Scientist: The target is a DUF2958 domain-containing protein from Alphaproteobacteria: MQLVTAEILERLKLNNATKEGDHAPVVKFFTPWANATWLIVDIDKDDEDMMFGLCDLGLGEPELGYVLLSDLEDIRGPDDQHIERDLHFRGEHPISVYAHEARRARRVVAGD

The starting minibinder is: MSLSVTEVIEIGEAAAEALKQIEKEAEDDEEGFEIFEEAAEGLKEFFKQLAEELKEEDGFSEEDKEIWVLLIGFELLFRSIELRRRRR

Colleague: All structures and binding effects discussed here are computed predictions, not laboratory measurements.

Scientist: What does K65L+R84A do in the binder's third helix?

Colleague: Predicted binding is reduced. Two positive side chains become nonpolar, but neither the starting design nor this variant docks convincingly, so there are no reliable contacts to explain it.

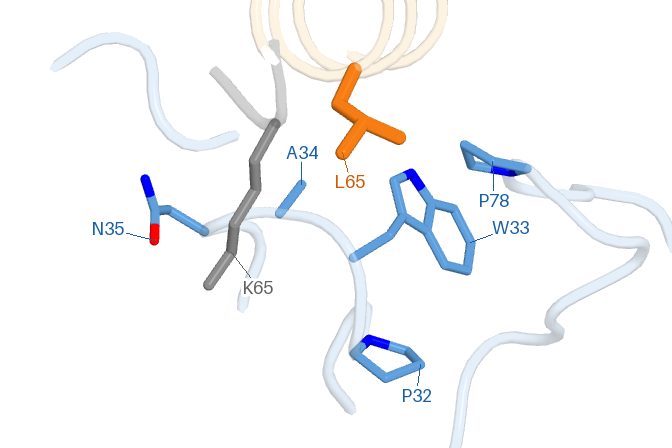
Binder mutation K65L near target P32, W33, A34 and N35, with the old side chain gray, the new one orange and target residues blue. The close-ups each come from a single predicted structure, whose polar contacts are dashed; the text follows the consensus of the predictions, so the two can differ.

Scientist: And E17R+R87W, in the first and third helices?

Colleague: That also reduces predicted binding. One mutation reverses a charge and the other adds a large aromatic ring. The placement stays uncertain, and I can't separate their effects.

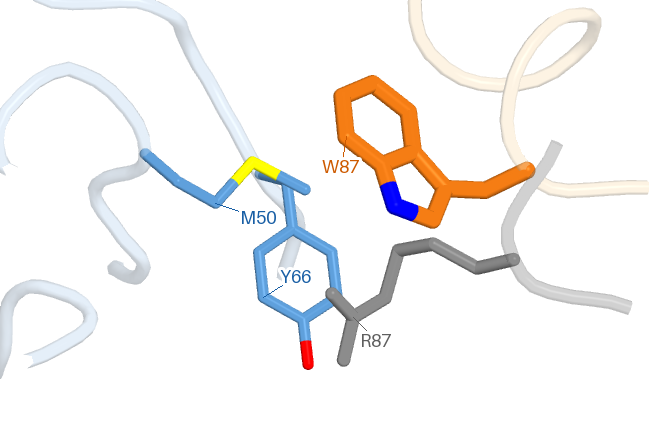
Binder mutation R87W beside target M50 and Y66.

Scientist: What about V69F+F74V, in the third helix?

Colleague: Predicted binding is reduced again. Exchanging the small and large hydrophobic side chains yields no dependable interface to interpret.

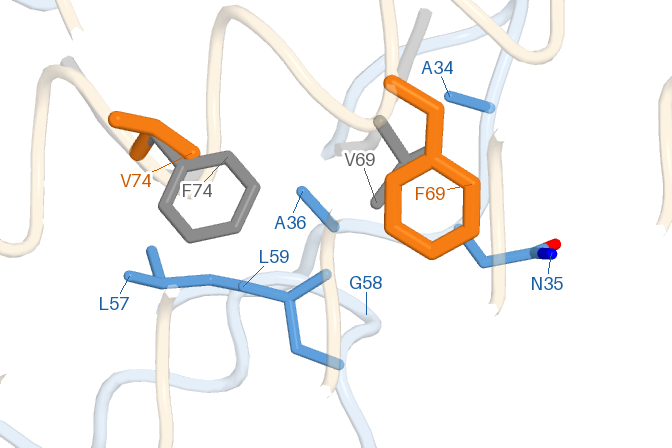
Binder mutations V69F+F74V, with target A34, N35, G58 and L59.

Scientist: How does V69A+L76F fare in the same helix?

Colleague: It reduces predicted binding. Position 69 shrinks while 76 grows, and the binder still has no settled position on the target.

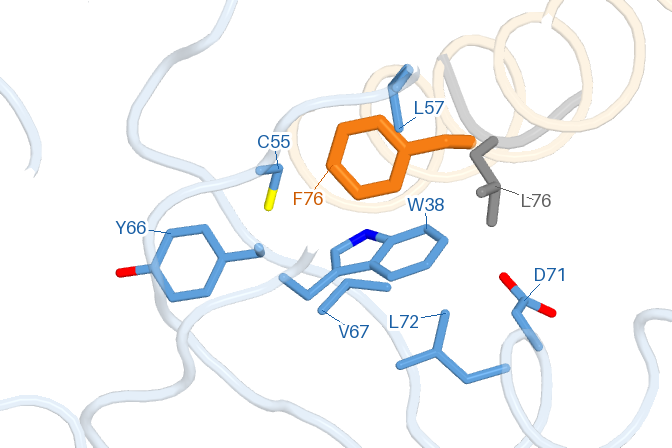
Binder mutation L76F near target W38, L57, V67 and D71.

Scientist: What about R84L alone?

Colleague: Predicted binding is reduced. Leucine removes a positive charge near the end of the third helix, though without a trustworthy complex the cause is unclear.

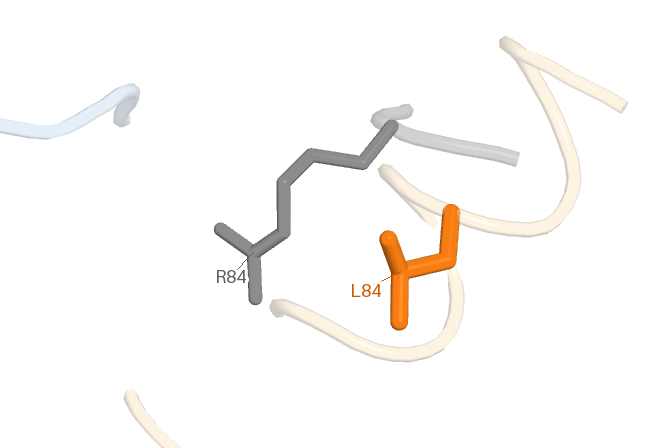
Binder mutation R84L, with no target residue close enough to draw.

Scientist: What happens with V69S?

Colleague: Predicted binding improves, and this becomes the baseline. The binder now has a defined placement, with its S69 hydrogen-bonding to the backbone of target N35 and resting against target G58. A small polar side chain probably suits this loop. Valine lacks a hydroxyl, as do the phenylalanine and alanine in the earlier pairs.

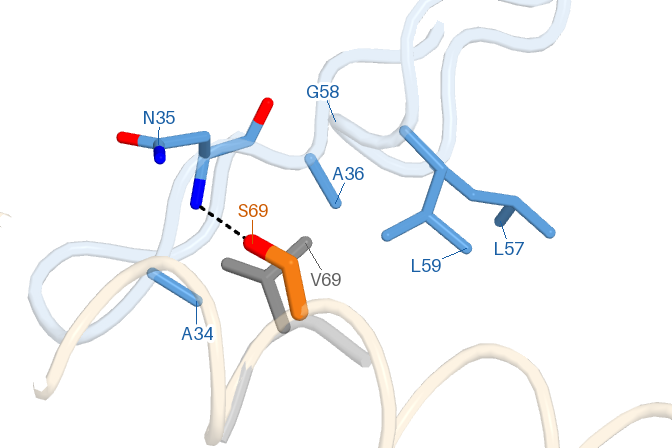
Binder mutation V69S among target A34, N35, G58 and L59.

Scientist: On that baseline, what does K55L do in the second helix?

Colleague: It leaves predicted binding essentially unchanged, so K55 stays. The lysine lies against target P78, whereas leucine finds no lasting partner, and binder L70 also loses touch with target L59. Those contacts seem to contribute little here.

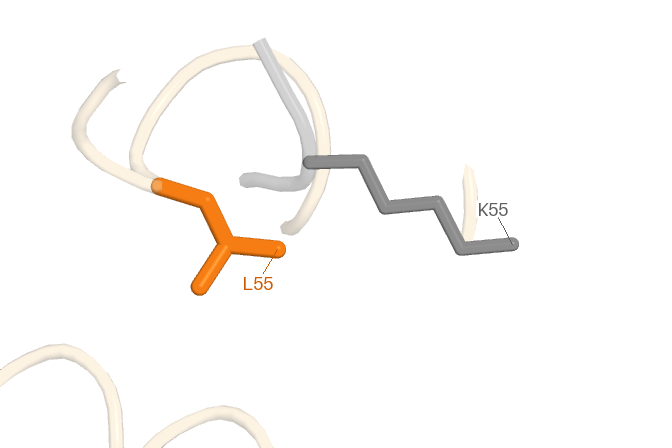
Binder mutation K55L, with no target residue in drawing range.

Scientist: And R79I, in the third helix?

Colleague: Predicted binding is greatly reduced. Binder R79 lies against target D71 and forms salt bridges with both D71 and D74. Isoleucine cannot pair with those acids, which probably explains why the complex is no longer well defined.

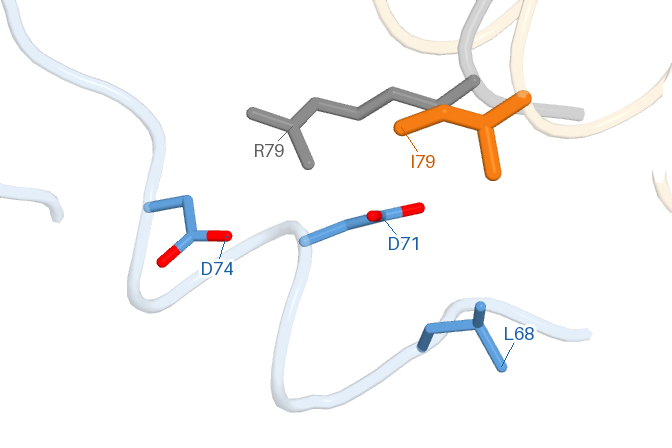
Binder mutation R79I near target L68, D71 and D74.

Scientist: What about R79D?

Colleague: This reduces predicted binding too, and the placement is again uncertain. Aspartate cannot make the salt bridges and would bring negative charge to an acidic patch. Both replacements suggest that the positive charge matters, though the contacts don't explain why isoleucine fares worse.

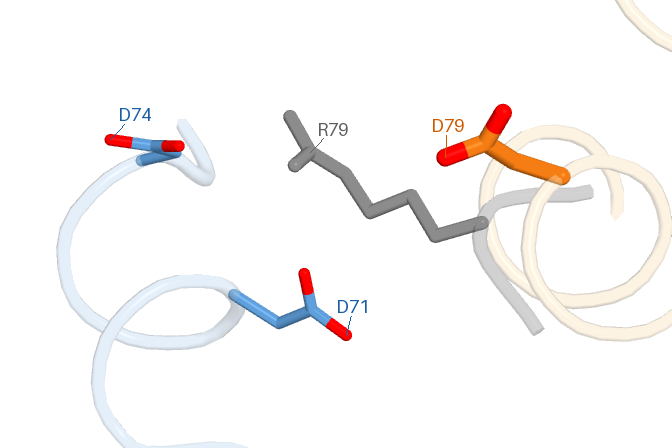
Binder mutation R79D with target D71 and D74.

Scientist: How does A16W+K65R do, in the first and third helices?

Colleague: Predicted binding is greatly improved, giving a new baseline. Binder A16 has no stable contact, while tryptophan reaches target L57, L59 and E61, plausibly covering exposed hydrophobic surface. Binder R65 keeps the lysine's packing against target W33 and A34, and adds hydrogen bonds to target N35 and the backbone of P32 and A34. Arginine's several hydrogen-bond donors suit such a loop.

Elsewhere, binder K24 gains a salt bridge with target E63, binder F60 meets target W33, and binder E62 hydrogen-bonds to target N35. Binder K55 and S69 lose their packing against target P78 and G58, respectively. The two mutations arrive together, so neither can take the credit alone.

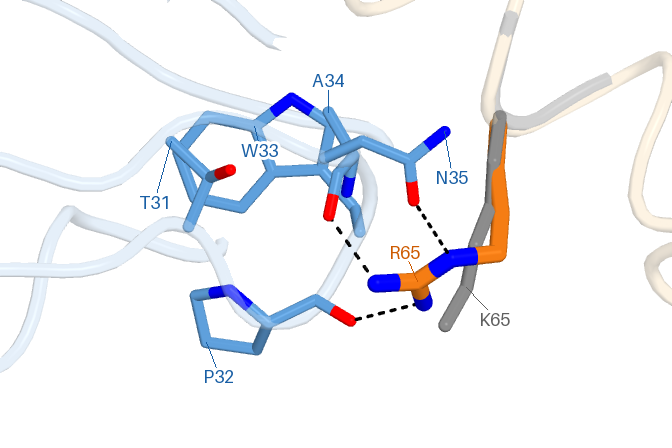
Binder mutation K65R beside target P32, W33, A34 and N35.

Scientist: What does S69F+L76F do in the third helix?

Colleague: It sharply reduces predicted binding, and no reliable placement remains. In the baseline, binder S69 bonds to the backbone of target N35, and binder L76 fits against target L57, D71 and I75. Phenylalanine removes the hydroxyl at one site and may crowd both, but either mutation could be responsible.

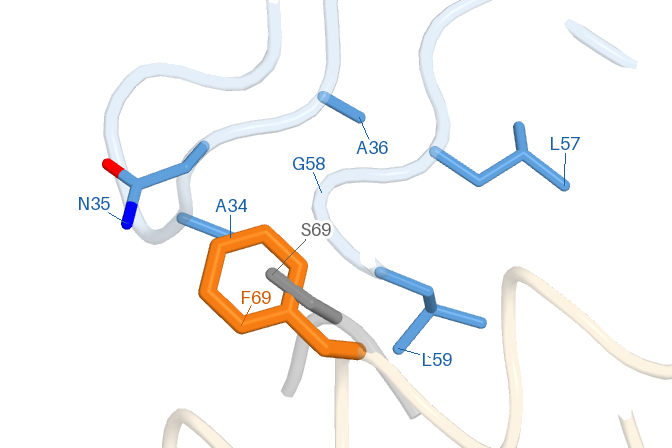
Binder mutation S69F near target A34, N35, G58 and L59.

Scientist: And L70F+I72K, in that same helix?

Colleague: Predicted binding is greatly reduced, with the docking again unresolved. Binder L70 normally touches target L59, while binder I72 nestles against target T31, W33 and I75. Lysine would put a charge in a largely nonpolar site, and the ring at 70 may fit poorly. This pair can't tell us which matters more.

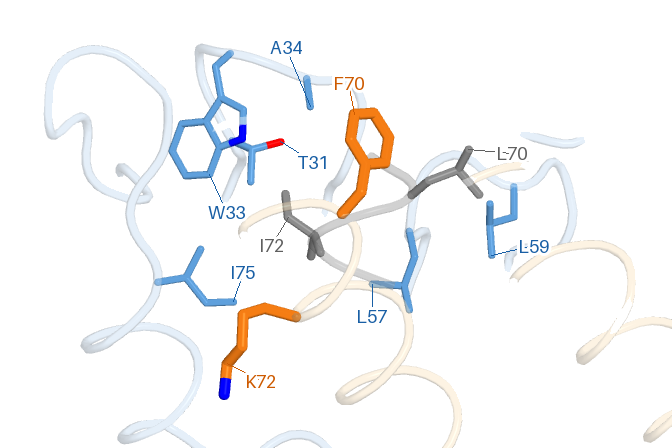
Binder mutations L70F+I72K, with target T31, W33, L59 and I75.

Scientist: What about E27K+F33L, in the loop after the first helix and in the second helix?

Colleague: Predicted binding is improved, and both carry into the baseline. Neither binder position makes a consistent target contact before or after. However, binder L83 now packs against Y66, V67 and L68 on a target strand. A subtle shift in the binder's helices could be responsible, but that is only an inference.

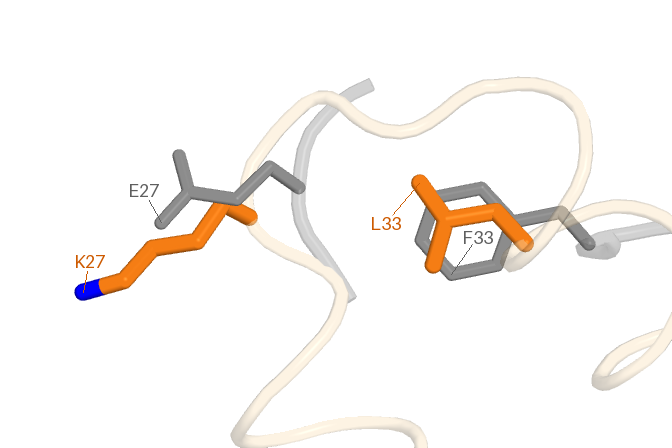
Binder mutations E27K+F33L, with no target residue near enough to show.

Scientist: How does R86Y fare, near the binder's C-terminus?

Colleague: It reduces predicted binding. Binder R86 forms salt bridges with target D47 and D49 and lies along target D49, M50 and L68, whereas tyrosine holds no lasting contact. Binder L83 also loses target Y66 and V67, and binder L76 loses target L57. The arginine probably anchors this end of the helix.

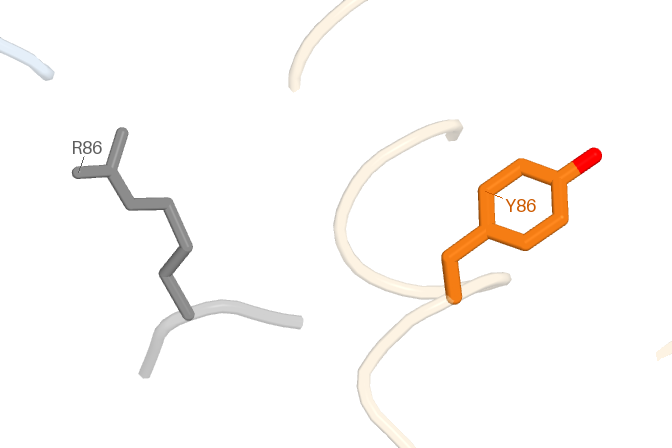
Binder mutation R86Y, with no target residue within drawing distance.

Scientist: What happens with K24Y+R65F, in the first and third helices?

Colleague: Predicted binding is reduced. Binder Y24 loses the lysine's salt bridge to target E63 and finds no substitute. Binder F65 still packs against target W33 and A34 but cannot make the arginine's hydrogen bonds, and the bond from binder E62 to target N35 disappears too. The lost polar interactions are the likely cause, though I can't divide the effect between the mutations.

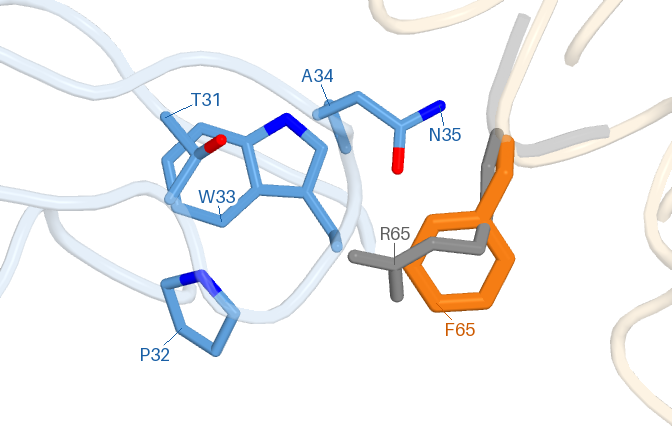
Binder mutation R65F next to target P32, W33, A34 and N35.

Scientist: And I72V, in the third helix?

Colleague: Predicted binding is greatly reduced. Valine keeps target W33 and I75 but exchanges target T31 for W38. Binder E75 gains a contact with target I75, while binder L83 loses target V67. Isoleucine's extra carbon may help seat the helix, although these modest changes don't fully explain so large an effect.

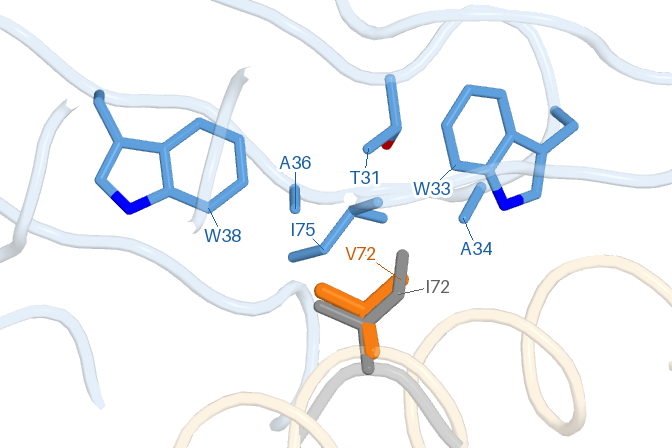
Binder mutation I72V among target T31, W33, W38 and I75.

Scientist: Which design is best overall?

Colleague: The one carrying A16W+E27K+F33L+K65R+V69S. Its predicted binding is greatly improved over the start, and its interface is modelled with confidence. Its sequence is: MSLSVTEVIEIGEAAWEALKQIEKEAKDDEEGLEIFEEAAEGLKEFFKQLAEELKEEDGFSEEDREIWSLLIGFELLFRSIELRRRRR

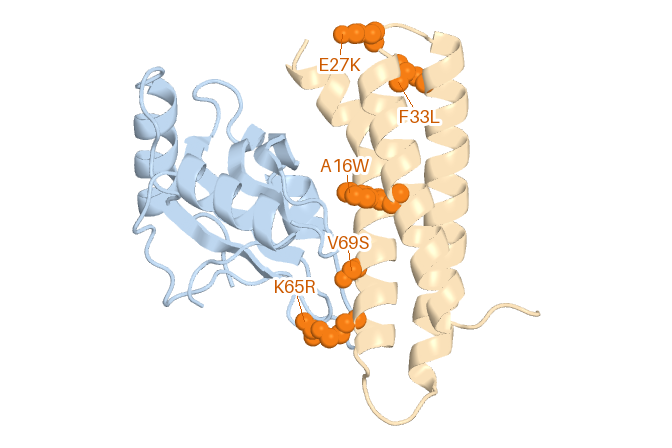
The final complex, with the target pale blue, the binder pale orange and side chains that differ from the start as orange spheres.

Scientist: So what does this target want from a binder?

Colleague: The predictions favor a helix with a hydrophobic middle and polar anchors on either side. At one end, binder R65 and the small hydroxyl-bearing S69 hydrogen-bond to the target loop from P32 to N35. In the middle, binder W68 and I72 pack against target W33, and binder I72 and L76 against target I75. Further along, binder R79 pairs with target D71 and D74, binder L83 covers target Y66 to L68, and binder R86 pairs with target D47 and D49. From the first helix, the large ring of W16 covers target L57 and L59, while K20 and K24 pair with target E63.

The clearest things to avoid, from single mutations, are removing the positive charge at binder position 79 or 86 and shortening I72. Paired mutations also argue, less directly, against charge at 72, phenylalanine at 69, 70 or 76, and aromatic replacements for K24 and R65.